The site on the bacterial flagellar protein FlbT posed a problem of mixed chemistry. On its largely helical surface, a tryptophan and several aliphatic side chains lay among amides and charged groups, so a binder had to cover nonpolar patches without stranding polar ones away from water. The binder was a nanobody, numbered sequentially along its chain. All structures and outcomes here were predicted by a model, and none was measured.

Target: MALKIVLKPYERMIIGGAVVKNGSGKTEFFIENKPTLLREKDILSEKDADTLARKIYFTIQLMYIDPENLVNHHNTYWKLVQMIIEAAPSSLAIIDQISEALLGSRYYLALKVTRKLIEYEQEIIDRV

Starting design and first baseline: EVQLLESGGGLVQPGGSLRLSCAASGFTFSDYYMSWVRQAPGKGPEWVSGILWRAGVAYYADSVKGRFTISRDNSKNTLYLQMNSLRAEDTAVYYCARGVFVGNQPLYDYRGQGTLVTVSS

Structure prediction before any mutation:
Amino acid sequence: MALKIVLKPYERMIIGGAVVKNGSGKTEFFIENKPTLLREKDILSEKDADTLARKIYFTIQLMYIDPENLVNHHNTYWKLVQMIIEAAPSSLAIIDQISEALLGSRYYLALKVTRKLIEYEQEIIDRV
Amino acid sequence: EVQLLESGGGLVQPGGSLRLSCAASGFTFSDYYMSWVRQAPGKGPEWVSGILWRAGVAYYADSVKGRFTISRDNSKNTLYLQMNSLRAEDTAVYYCARGVFVGNQPLYDYRGQGTLVTVSS
């Protein structure tokens, strides 16, 4: 079963480790198998990874698109987790969910849960 | 130089207990997620358990949950695995590893030489 993809002008997506940016026009194509992919709304740029939770999201994104360096990305993940738990111990429950997803190779689920961590972090920052 | 040195293996009867230790040196131990991994004869490596810097943040393979307890003492740079209610299928060489396990793929940057655990009548 083919998957139909429609990209808006300049929309980005990630297809199996390749970061793709559409040109000036709308593009339609079919993917004949079931590759790993992220749509524009799920992509975090390195420049925007400016908090501990956002750095965690970016690191998981790298696990997904850069498996050649997977050992390094996991090491970075666990260091960031240690830092965020020390700064905000109340984040442990969300962190455990992310960690369980990663240990089971469920990267898309891990990214979904990490969006909740980013929201929680923003709530903490807004109270200061 | 990173070094990981396991100890505490041996022969034990089914239902028995053992405590494994892993002495770490050559890196800042408290900065790393640490794992126990085992390899039974003729089988591939199996992740057993892992632990963060902080007490109480530990993860276990389903095959050992409720029977094994991972712990660490950062002041002694030592990782531990308390193994209770041992079964014949727990027979394996047990390795201390600095690294992670993803799905069924063990991902370590360093691993020790291992310590043999034999569970037999």

## Trial 1: Y32S and Y108F

Y32S in CDR1 and Y108F in CDR3 were together predicted to be harmless, and the baseline stood. The tyrosines had only grazed target K79 and V71, respectively, and neither replacement made a lasting contact. Binder G103 also lost its backbone hydrogen bond to target L103, at no evident cost.

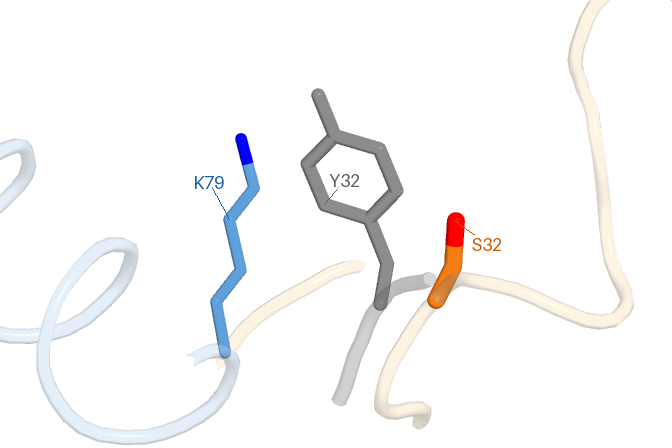
Y32S beside target K79, with the old side chain gray, the new one orange and target residues blue. Dashes in these pictures mark polar contacts in a single prediction; the text goes by what most predictions agree on, which may be fewer bonds.

## Trial 2: F101Y

F101Y in CDR3 left predicted affinity about the same and was not kept. The phenylalanine had merely brushed target L103, and the tyrosine found no steady partner, so there was probably little to lose.

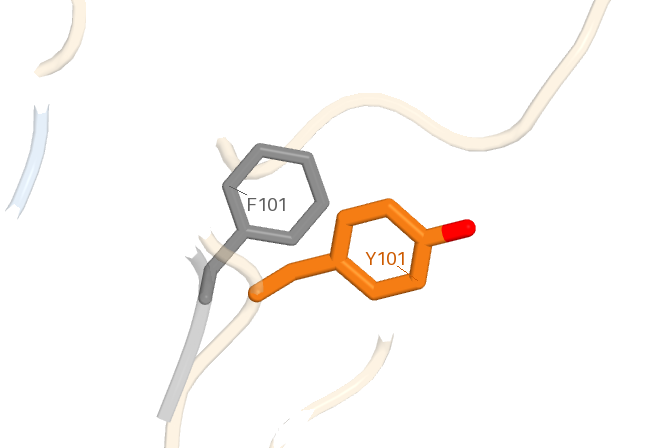
F101Y, with no target residue near enough to draw.

## Trial 3: Y59S and V100M

Combining Y59S in CDR2 with V100M in CDR3 was predicted to weaken binding, and both were dropped. Binder Y59 had lain against target W78, S99, E100 and L103 and hydrogen-bonded to D96 and S99, while binder V100 met target H74 and W78. The variant could not be placed reliably. Serine may have been too short to do the tyrosine's work, but the methionine could also have been responsible.

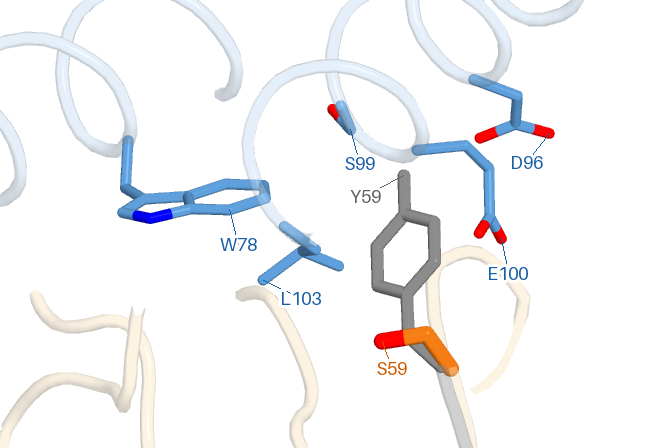
Y59S laid onto the earlier pose, with target W78, D96, S99, E100 and L103.

## Trial 4: Y33F

Y33F in CDR1 ranked higher and became the baseline. Both rings rested against target W78, and the gain came despite loss of the backbone hydrogen bond between binder G103 and target L103. Removing the hydroxyl plausibly spared the cost of taking a polar group out of water beside the indole.

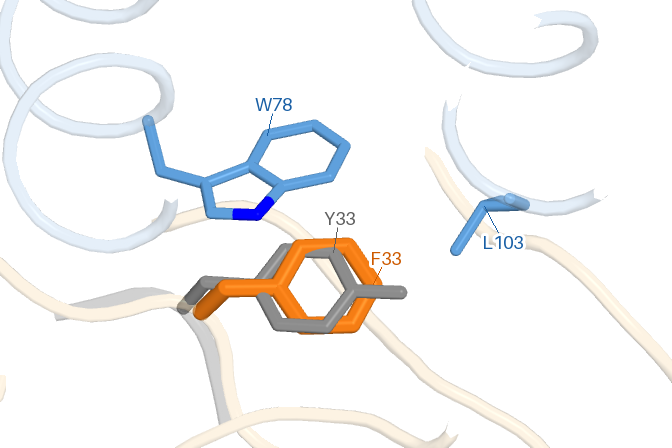
Y33F with target W78 and L103.

## Trial 5: A55V and F101V

Predicted affinity increased with A55V in CDR2 and F101V in CDR3, and both were carried forward. Binder V101 settled against target L70, V71 and H74, where the phenylalanine had held no stable contact. Position 55 had no steady partner before or after. A better fit for the compact V101 was a plausible reason, although neither replacement was tested alone.

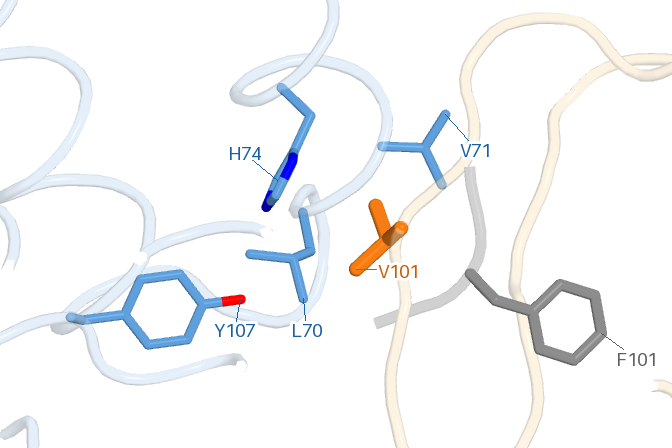
F101V with target L70, V71, H74 and Y107.

## Trial 6: F33H

F33H in CDR1 was expected to reduce affinity sharply, so F33 stayed. The phenylalanine had leaned on target W78, whereas the histidine variant had no dependable pose. Histidine is aromatic but much more polar, which, like the comparison with tyrosine, suggested that polarity suited this spot poorly.

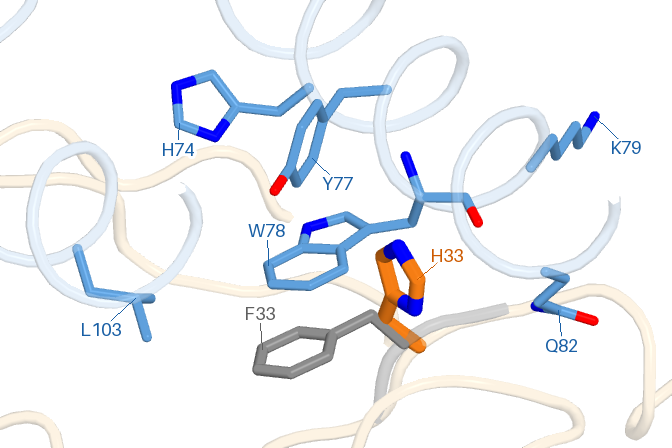
F33H laid onto the earlier pose, with target H74, Y77, W78, K79, Q82 and L103.

## Trial 7: S30N

S30N in CDR1 was predicted to be helpful and joined the baseline. Neither residue touched the target consistently, so direct contacts did not explain the gain. The effect may have been indirect: in neighbouring CDR2, W53 newly reached target W78 and K79, and R54 reached target Q82.

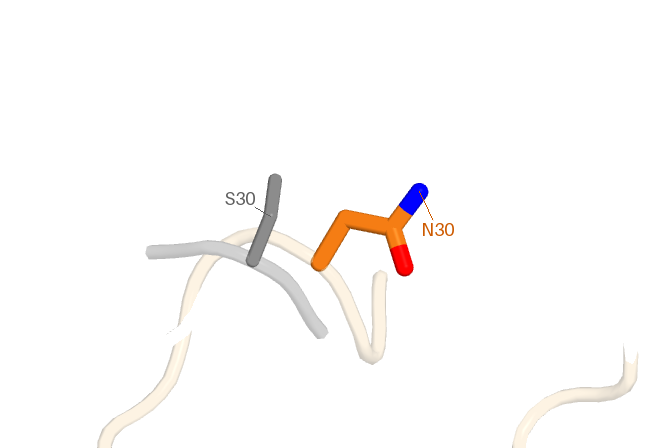
S30N, with no target residue within drawing range.

## Trial 8: W53T

W53T in CDR2 was predicted to strengthen binding and was adopted. The tryptophan had spread over target W78, K79 and Q82; the threonine instead hydrogen-bonded to Q82 through its backbone. Target Q82 also gained a hydrogen bond from the backbone of binder N30 and contact with binder L52, while binder Y32 met target K79.

Removing the bulky ring may have let the loops close around the glutamine, whose amide can both donate and accept hydrogen bonds. This apparently outweighed binder Y59 parting from target W78, and binder V101 from target L70 and V71.

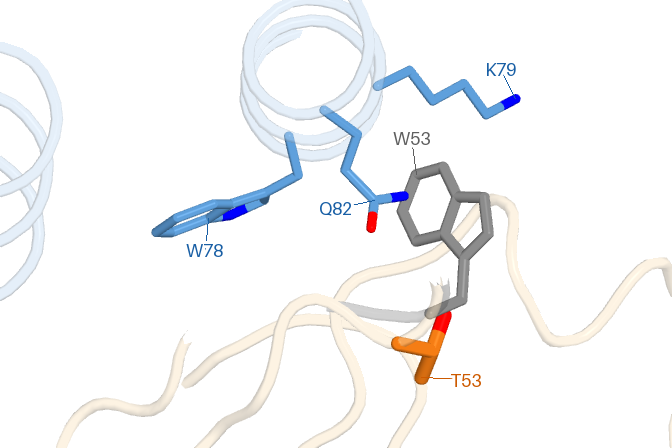
W53T with target W78, K79 and Q82.

## Trial 9: F33I

F33I in CDR1 ranked level with the baseline and was not retained. Isoleucine preserved the contact with target W78, although binder N30 and Y32 let go of target Q82 and K79, respectively. Position 33 therefore seemed to need a nonpolar side chain more than an aromatic one.

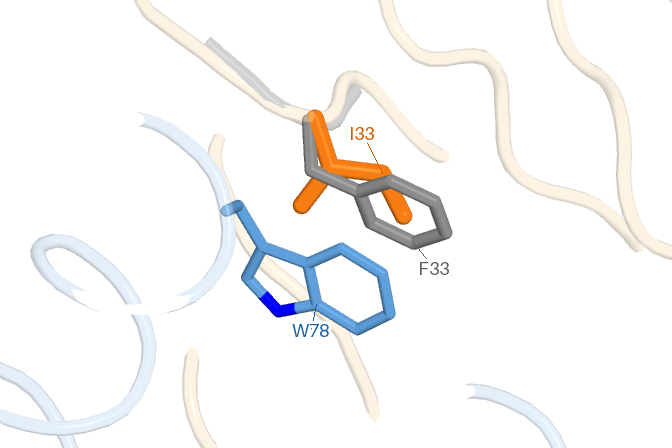
F33I beside target W78.

## Trial 10: L107H

Predicted affinity held roughly steady with L107H in CDR3, and the leucine remained. It had covered target L70 and H74, whereas histidine only skimmed V71. Among other shifts, binder V101 regained target L70 and binder F33 reached target L103, perhaps compensating for the loss.

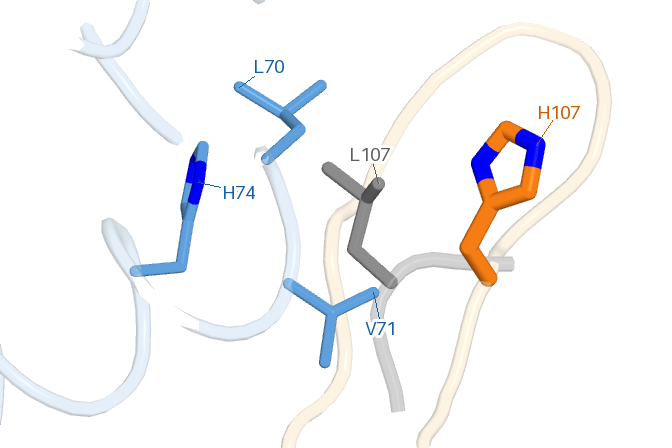
L107H with target L70, V71 and H74.

## Trial 11: Y59K

Y59K in CDR2 was predicted to be harmless, leaving the baseline unchanged. Lysine traded the tyrosine's hydrogen bonds to target D96 and S99 for salt bridges with D96 and E100, while still lying along S99 and L103. A long nonpolar stem with a charged tip apparently served as well as a ring with a hydroxyl.

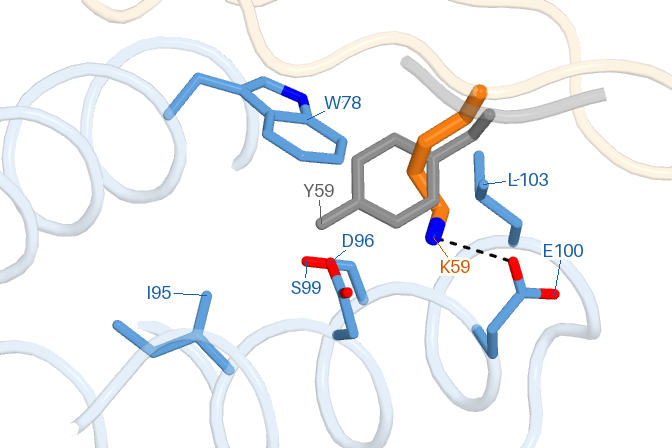
Y59K with target W78, I95, D96, S99, E100 and L103.

## Trial 12: N30P and L52V

Pairing N30P in CDR1 with L52V in CDR2 made little difference to the ranking, and neither was kept. Valine retained the leucine's contacts with target W78, V81 and Q82. Backbone hydrogen bonds from binder positions 30, 53 and 54 to Q82 disappeared, as did the salt bridge from binder R54 to target E86. Binder Y59 regained target W78, but the contacts did not clearly explain this tolerance.

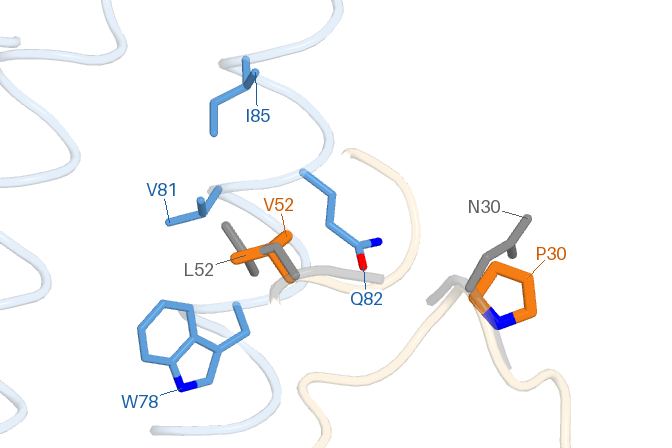
L52V and N30P with target W78, V81, Q82 and I85.

## Trial 13: L52M

L52M in CDR2 was expected neither to enhance nor to reduce affinity, and L52 stayed. The flexible methionine kept target W78, V81 and Q82 and extended to I85. That gain may have been offset by losing the hydrogen bond from binder N30 to target Q82 and the salt bridge from binder R54 to target E86.

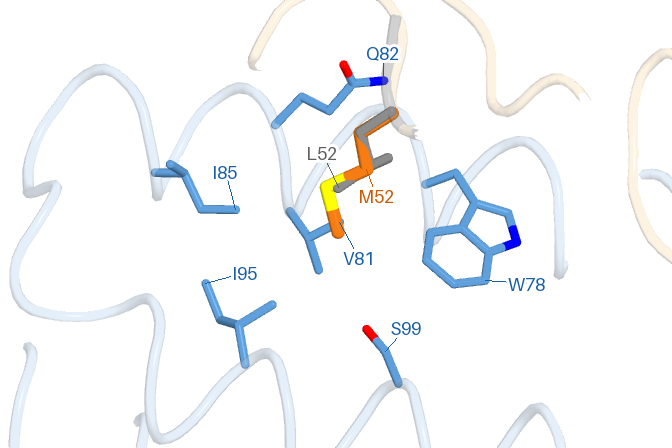
L52M with target W78, V81, Q82, I85, I95 and S99.

## Trial 14: R54N and Y59V

With R54N and Y59V, both in CDR2, the design ranked far lower and was set aside. Binder R54 had engaged target Q82 and formed a salt bridge with E86; asparagine held neither. Valine lost the tyrosine's hydrogen bonds to target D96 and S99 and scarcely reached L103. The backbones of binder T53 and V55 also released Q82. Losing polar contacts in both regions probably mattered, but the two replacements' effects could not be separated.

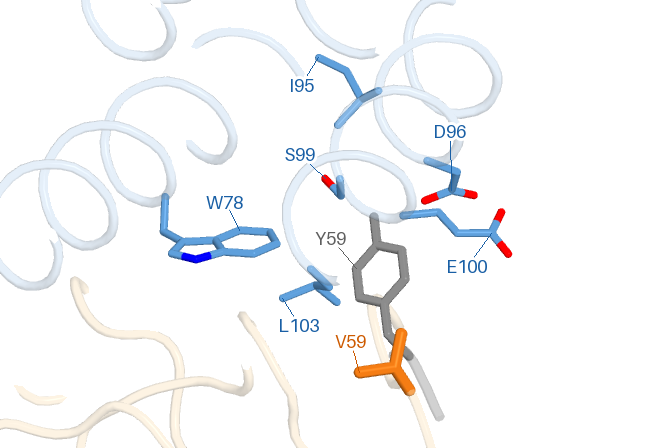
Y59V with target W78, I95, D96, S99, E100 and L103.

## Trial 15: R98T

R98T in CDR3 was predicted to be neutral and was not carried forward. Arginine had no regular partner on the target, and threonine made only glancing contact with target N75, consistent with a peripheral position.

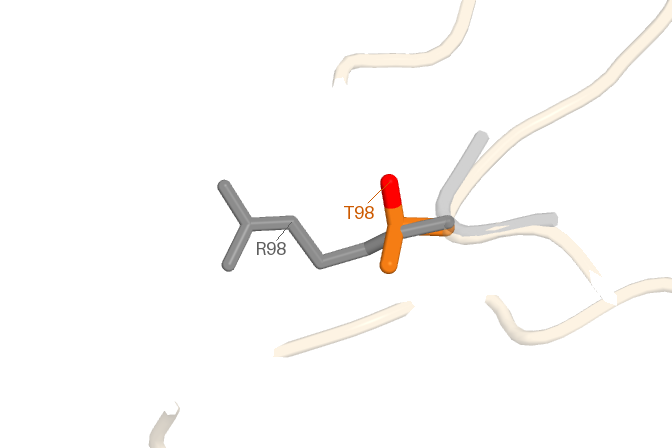
R98T, with no target residue close enough to show.

## Trial 16: L52Y

Predicted affinity decreased with L52Y in CDR2, so the baseline stood. Tyrosine still met target W78, V81 and Q82 and added a hydrogen bond to S99. However, binder Y59 lost its own bond to S99, and binder V55 its backbone bond to Q82. Since valine and methionine were tolerated, the larger, rigid, polar-tipped ring may have displaced its neighbours.

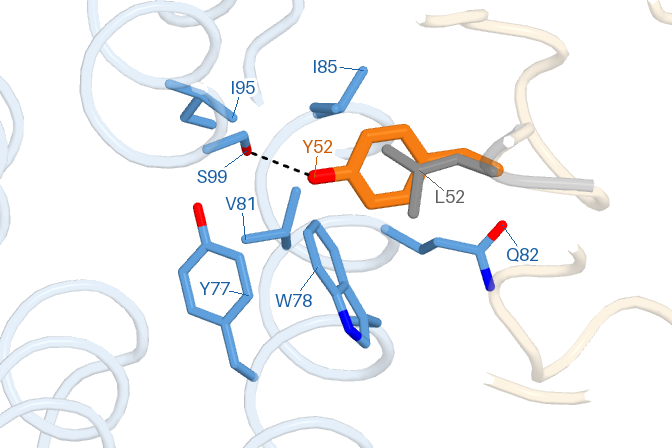
L52Y with target Y77, W78, V81, Q82, I85, I95 and S99.

## What the predictions favored

The best design came from trial 8. It carried S30N, Y33F, W53T, A55V and F101V, ranked far higher than the start and had a confidently predicted interface.

Final design: EVQLLESGGGLVQPGGSLRLSCAASGFTFNDYFMSWVRQAPGKGPEWVSGILTRVGVAYYADSVKGRFTISRDNSKNTLYLQMNSLRAEDTAVYYCARGVVVGNQPLYDYRGQGTLVTVSS

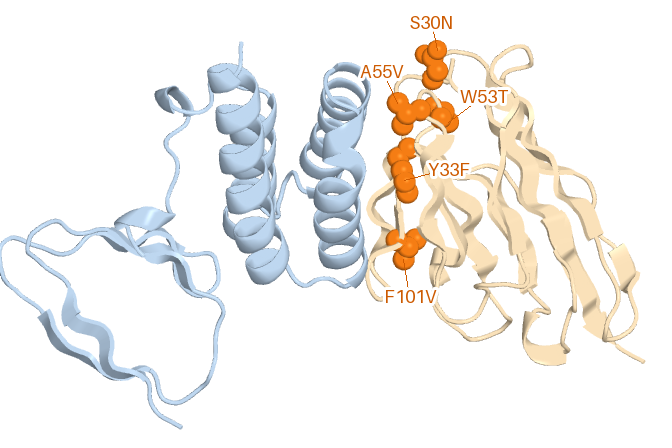
The whole final complex, with the target pale blue, the binder pale orange and side chains that differ from the start as orange spheres.

The predictions favored nonpolar cover for target W78, supplied by binder F33, L52 and V100. Phenylalanine or isoleucine suited position 33, while tyrosine was poorer and histidine far poorer. Position 52 accepted leucine, methionine or, in a paired replacement, valine, but disfavored tyrosine.

Around target Q82, they favored threonine over bulky tryptophan at binder position 53, with backbone hydrogen bonds from positions 30 and 53 to 55, though not all were indispensable. Binder position 59 suited a long, polar-tipped side chain, tyrosine or lysine, able to reach target D96 while covering L103. Positions 98 and 107 tolerated the replacements tried.

The clearest things to avoid were polar rings at binder positions 33 and 52. Short side chains at 59 also looked risky, although they were only tested alongside other replacements.